# How mutations shape an antibody's fit to a bacterial ABM domain protein

The starting design is an antibody Fv whose loops lie across a helical stretch and neighboring strand of a bacterial ABM domain-containing protein. Nothing here has been made or tested, so structures and binding outcomes alike are computed.

Target sequence: MTVSVLLEGTLKDGERDGFTALLTEKFKLTKTFDGFQTIDLTYNVEDPNNWVITELWDSKEDYEKYLKFRQEDGTLDDVASVCASGPSVRIFDIVDTSS

Starting heavy and light chains: VH: QVQLTESGPGLVAPSQSLSITCTVSGFSLTSLSVHWVRQPPGKGLEWLVVIGWGGLTNYNSALKSRLSISKDNSKSQVFLKMNSLQTDDTAMYYCARLSFLDYWGQGTTLTVSS VL: DIELTQSPATLSVTPGDSVSLSCRASQSVDSRLHWYQQKSHESPRLLIKYASVLESGIPSRFSGSGSGTDFTLSINSVETEDFGMYFCQQNLNKPTTFGGGTKLEIK

Numbering is sequential along each chain. Heavy Ser33, Leu98 and Ser99 gather around target Asp77, while light Arg32 and Tyr50 meet target Asp78. Heavy Trp53 and Leu56 rest against largely hydrophobic target side chains.

## Heavy glycine 54 to glutamine and asparagine 58 to threonine

Heavy Gly54 has no steady contact, and heavy Asn58 hydrogen bonds to target Gln71 and Glu72. How does changing both affect the starting design?

Computed binding goes up, and both mutations are kept. Gln54 reaches target Leu67 and hydrogen bonds to Gln71, while Thr58 retains the bond to Glu72. The added reach may help, but neither mutation can be credited alone.

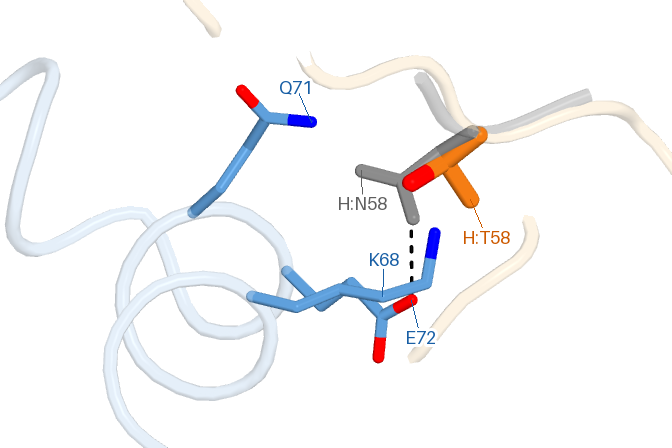
Heavy asparagine 58 to threonine near target Lys68, Gln71 and Glu72, with the old side chain gray, the new one orange and target residues blue. Here and below, any dashes link polar atoms that lie close in one sampled model; a bond that most other predictions lack is treated as absent in the text.

## Heavy threonine 58 to tryptophan

Heavy Thr58 lies against target Glu72 and hydrogen bonds to it. What does a large aromatic ring do here?

Computed binding falls far below the best design so far, and the complex cannot be placed reliably. The ring is probably too bulky for a site that accepts small polar residues.

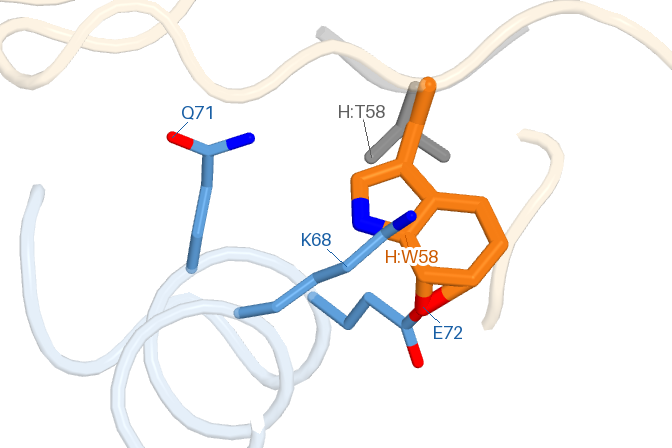
Heavy threonine 58 to tryptophan, with target Lys68, Gln71 and Glu72.

## Light arginine 32 to serine

Light Arg32 forms a salt bridge with target Asp78 and contacts Asp73 and Gly74, but sits near the like charge of Lys26. How does serine compare?

Computed binding barely moves, and arginine stays. Serine makes no steady contact, so relief from repulsion may offset the lost attraction.

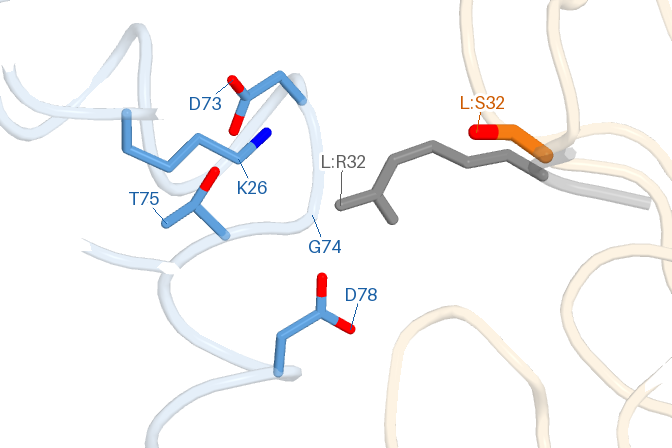
Light arginine 32 to serine, with target Lys26, Asp73, Gly74 and Asp78.

## Heavy serine 33 to aspartate

Heavy Ser33 hydrogen bonds to target Asp77. What happens with aspartate there?

The mutation is computed to be strongly unfavorable, and the binding arrangement becomes uncertain. The neighboring negative charges likely repel.

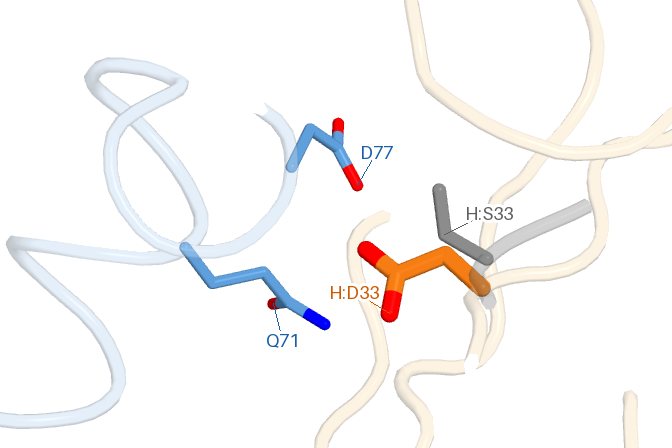
Heavy serine 33 to aspartate, with target Gln71 and Asp77.

## Light asparagine 91 to leucine

Light Asn91 only grazes target Glu72 and Asp73. Does a hydrophobic side chain make a difference?

Computed binding holds level, and asparagine remains. Leucine also just skims the target, probably too lightly to matter.

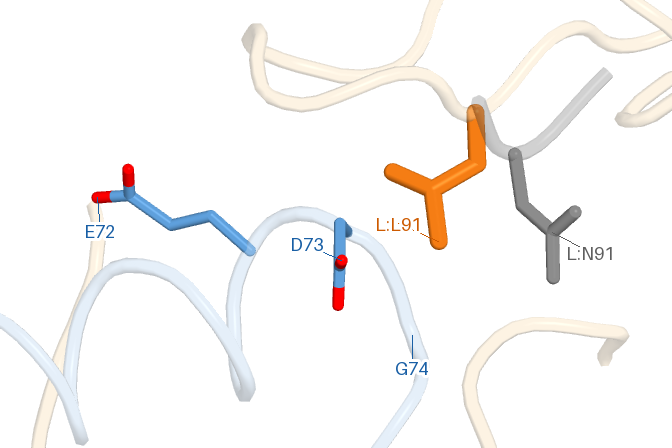
Light asparagine 91 to leucine, with target Glu72, Asp73 and Gly74.

## Heavy leucine 56 to aspartate

Heavy Leu56 rests on target Leu67 and Lys68, and its backbone hydrogen bonds to Gln71. How does an acid fare near that lysine?

Computed binding goes down. Asp56 still touches Lys68 but forms no salt bridge, and it loses Leu67 and the backbone bond. Hydrophobic contact seems worth more here than opposite charge.

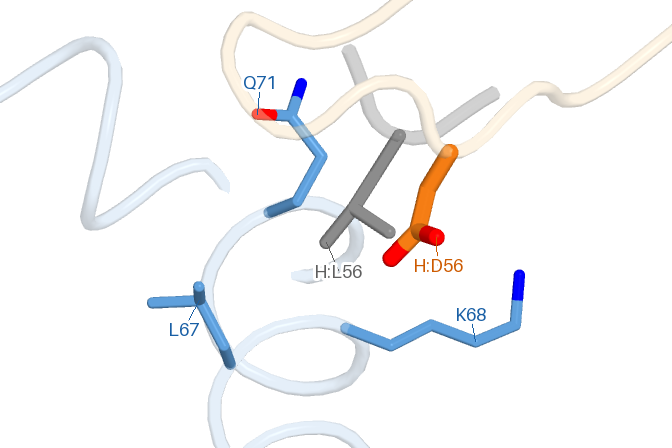
Heavy leucine 56 to aspartate, with target Leu67, Lys68 and Gln71.

## Heavy tryptophan 53 to glutamate

Heavy Trp53 covers target Leu76, Pro87 and Ser88. What follows from a smaller, charged residue?

The swap is computed to be unfavorable. Glutamate merely brushes Leu76, and its charge likely suits this mostly nonpolar patch poorly.

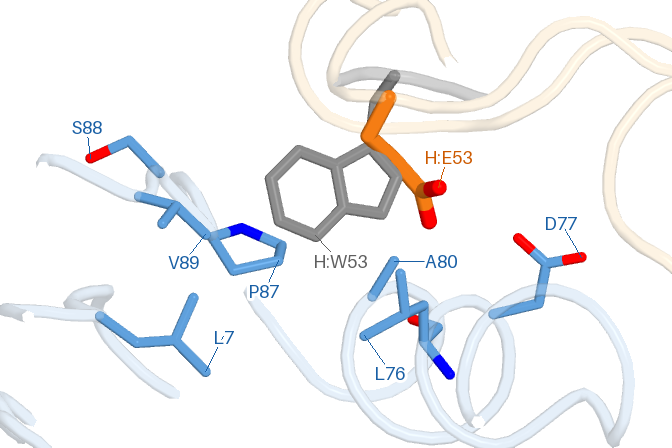
Heavy tryptophan 53 to glutamate, with target Leu7, Leu76, Pro87, Ser88 and Val89.

## Heavy leucine 98 to serine and light arginine 32 to lysine

Heavy Leu98 presses against target Asp77, and light Arg32 pairs with Asp78. What do these mutations do together?

Computed binding drops sharply, leaving no dependable model of the complex. Since light 32 tolerated serine, losing Leu98 is the likelier cause, though this variant cannot separate the two.

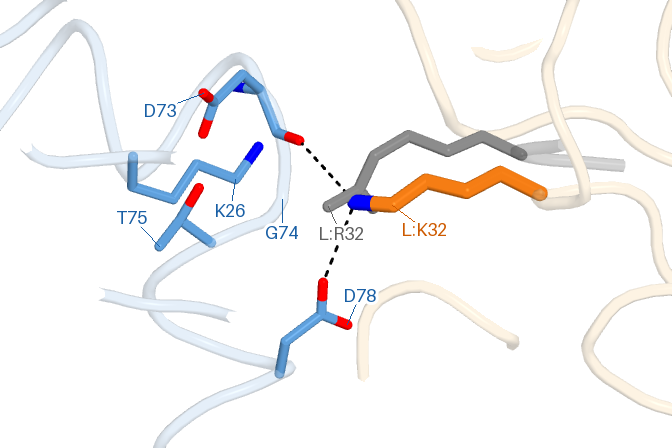
Light arginine 32 to lysine, with target Lys26, Asp73, Gly74 and Asp78.

## Heavy phenylalanine 100 to isoleucine

Heavy Phe100 sits against target Ser81. How does a different hydrophobic shape perform?

Down goes computed binding, although heavy His35 gains a hydrogen bond to target Asp77. Isoleucine hardly reaches Ser81, suggesting that the ring's length matters.

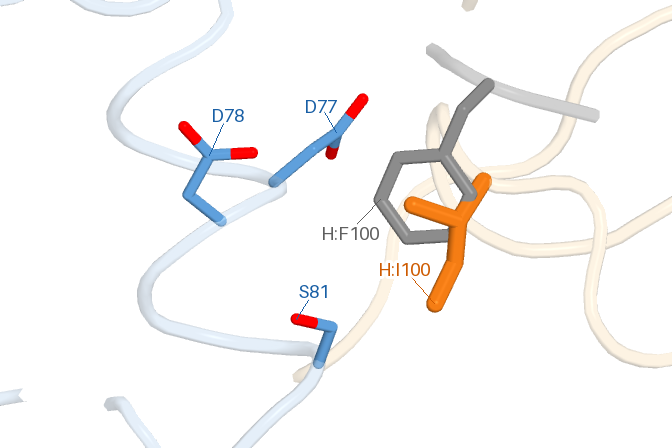
Heavy phenylalanine 100 to isoleucine, with target Asp77, Asp78 and Ser81.

## Heavy serine 33 to asparagine

Heavy Ser33 still hydrogen bonds to target Asp77. What about a neutral amide in its place?

This mutation is computed to be unfavorable. Asparagine keeps the bond, so the contacts do not explain the loss, though space may be tight.

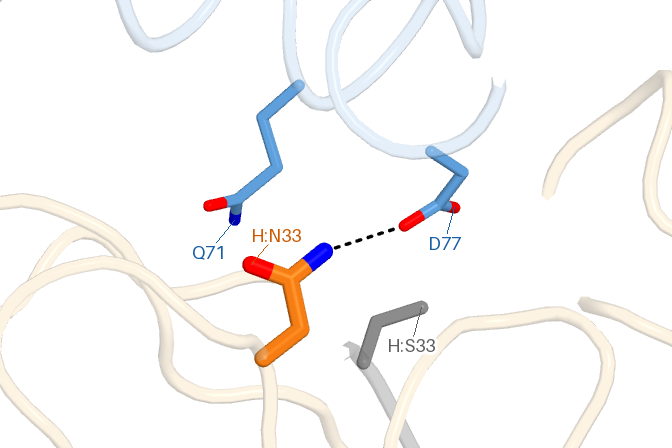
Heavy serine 33 to asparagine, with target Gln71 and Asp77.

## Light asparagine 91 to glutamine

Light Asn91 has only glancing contact with target Glu72 and Asp73. What does a longer amide change?

The mutation is computed to be neutral and is not kept. Glutamine just brushes target Asp73 and Gly74, and gains and losses elsewhere may cancel.

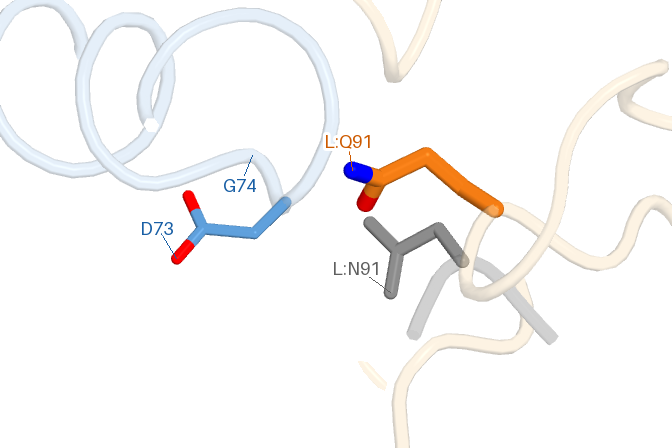
Light asparagine 91 to glutamine, with target Asp73 and Gly74.

## Light tyrosine 50 to histidine

Light Tyr50 leans on target Asp78 and hydrogen bonds to it. How does a smaller ring compare?

Computed binding goes up, so histidine joins the best design so far. It keeps the hydrogen bond with less packing, and light Lys94 gains a bond to the backbone of target Glu72. A compact donor may fit the acid more comfortably.

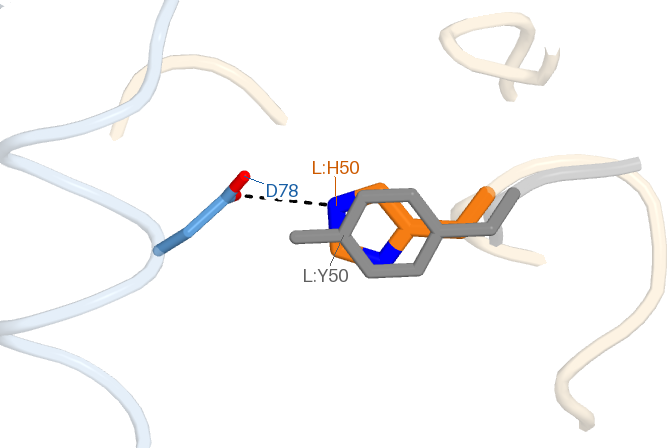
Light tyrosine 50 to histidine, with target Asp78.

## Heavy leucine 98 to isoleucine

Heavy Leu98 lies against target Asp77. What happens with its isomer?

Computed binding goes down steeply. Isoleucine loses Asp77 and scarcely touches target Ser81. It branches closer to the backbone, so the site appears to need leucine's shape as well as its hydrophobicity.

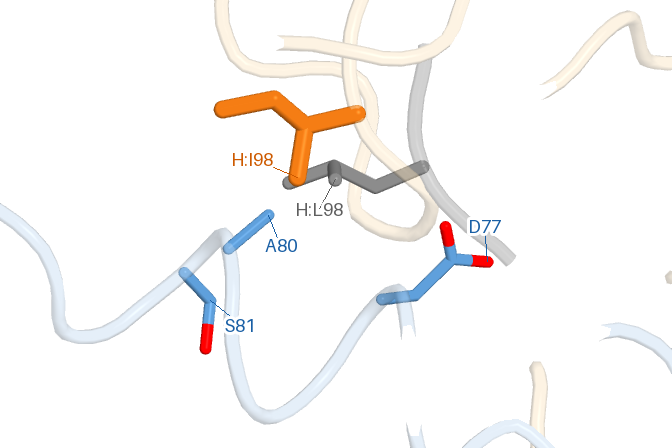
Heavy leucine 98 to isoleucine, with target Asp77, Ala80 and Ser81.

## Heavy tryptophan 53 to leucine

Heavy Trp53 now contacts target Leu7, Leu76, Pro87 and Ser88. What does a smaller nonpolar residue do?

The mutation is computed to be favorable and is carried forward. Leucine nestles against target Leu67, Leu76 and Val89. Taken with the glutamate variant, this suggests that hydrophobic fit matters more than size.

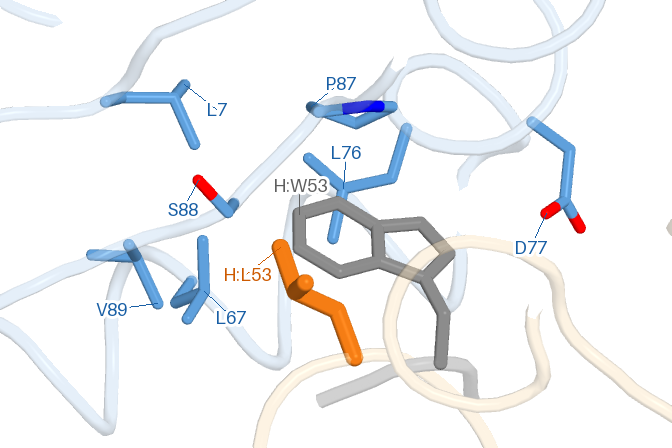
Heavy tryptophan 53 to leucine, with target Leu7, Leu67, Leu76, Pro87 and Val89.

## Heavy glutamine 54 to histidine and light histidine 50 to glutamine

Heavy Gln54 rests on target Leu67 and Val89, while light His50 hydrogen bonds to Asp78. What comes of exchanging their residue types?

Computed binding is about the same, and neither mutation is kept. His54 adds a hydrogen bond to target Glu64, while Gln50 nearly loses touch with Asp78. One effect may offset the other.

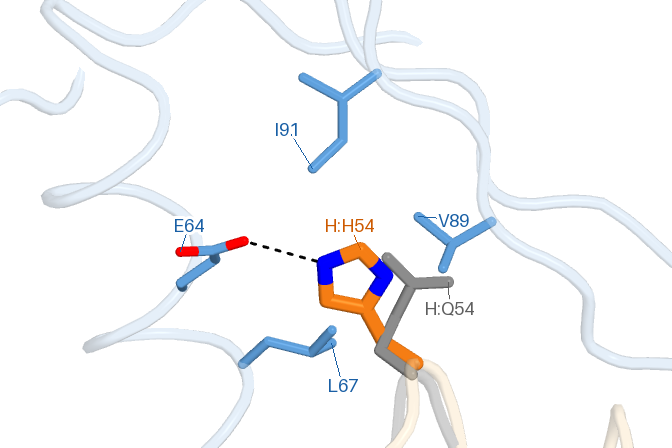
Heavy glutamine 54 to histidine, with target Glu64, Leu67, Val89 and Ile91.

## Heavy serine 33 to proline and serine 99 to glycine

Both heavy serines hydrogen bond to target Asp77, Ser99 through its backbone. What happens without their hydroxyls?

Computed binding rises, and both mutations enter the best design so far. Pro33 only grazes Asp77, Gly99 keeps the backbone bond, and heavy Gln54 gains a bond to target Glu64. The loops may settle better, but neither mutation's share is known.

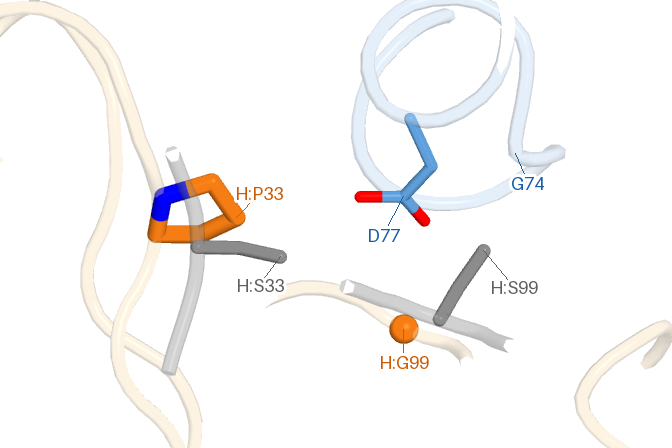
Heavy serine 33 to proline and serine 99 to glycine, with target Gly74 and Asp77.

## Heavy glycine 99 to phenylalanine and light lysine 94 to arginine

Heavy Gly99 bonds to target Asp77 through its backbone, and light Lys94 forms a salt bridge with Glu72. How do larger residues fare?

The pair is computed to be highly unfavorable. Phe99 keeps the backbone bond and adds packing against target Gln71, Glu72 and Asp77, but Arg94 makes no salt bridge and heavy Gln54 loses its bond to Glu64. Crowding, the lost bonds or both could be responsible.

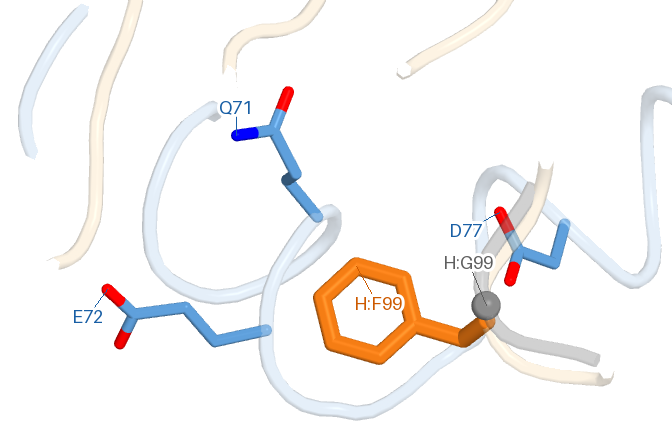
Heavy glycine 99 to phenylalanine, with target Gln71, Glu72 and Asp77.

## The resulting design

The overall best design carries heavy Pro33, Leu53, Gln54, Thr58 and Gly99, plus light His50. Its computed binding is far above the start, and its interface is confidently predicted.

Final heavy and light chains: VH: QVQLTESGPGLVAPSQSLSITCTVSGFSLTSLPVHWVRQPPGKGLEWLVVIGLQGLTTYNSALKSRLSISKDNSKSQVFLKMNSLQTDDTAMYYCARLGFLDYWGQGTTLTVSS VL: DIELTQSPATLSVTPGDSVSLSCRASQSVDSRLHWYQQKSHESPRLLIKHASVLESGIPSRFSGSGSGTDFTLSINSVETEDFGMYFCQQNLNKPTTFGGGTKLEIK

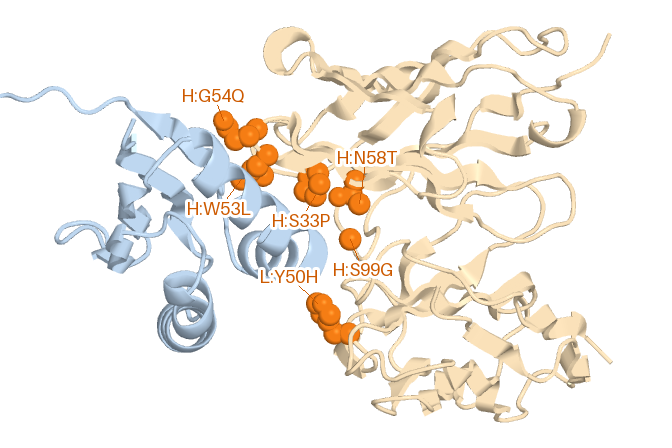
The whole final complex, with the target pale blue, the binder pale orange and side chains that differ from the start as orange spheres.

## What this target wants from a binder

Around target Asp77 and Ser81, the predictions favor leucine at heavy 98, phenylalanine at heavy 100 and a backbone hydrogen bond from heavy 99, with Gly99 and Pro33 favored as a pair. Near target Leu67, Leu76 and Val89, they favor leucines at heavy 53 and 56, although Leu53 shows no steady contact in the final model.

The target's other acids meet polar or positive partners: heavy Gln54 at Glu64, heavy Thr58 and light Lys94 at Glu72, and light His50 at Asp78. Light 32 and 91 appear more forgiving.

The predictions argue against acids at heavy 33, 53 and 56, asparagine at heavy 33, tryptophan at heavy 58, isoleucine at heavy 98 or 100, and heavy Phe99 combined with light Arg94.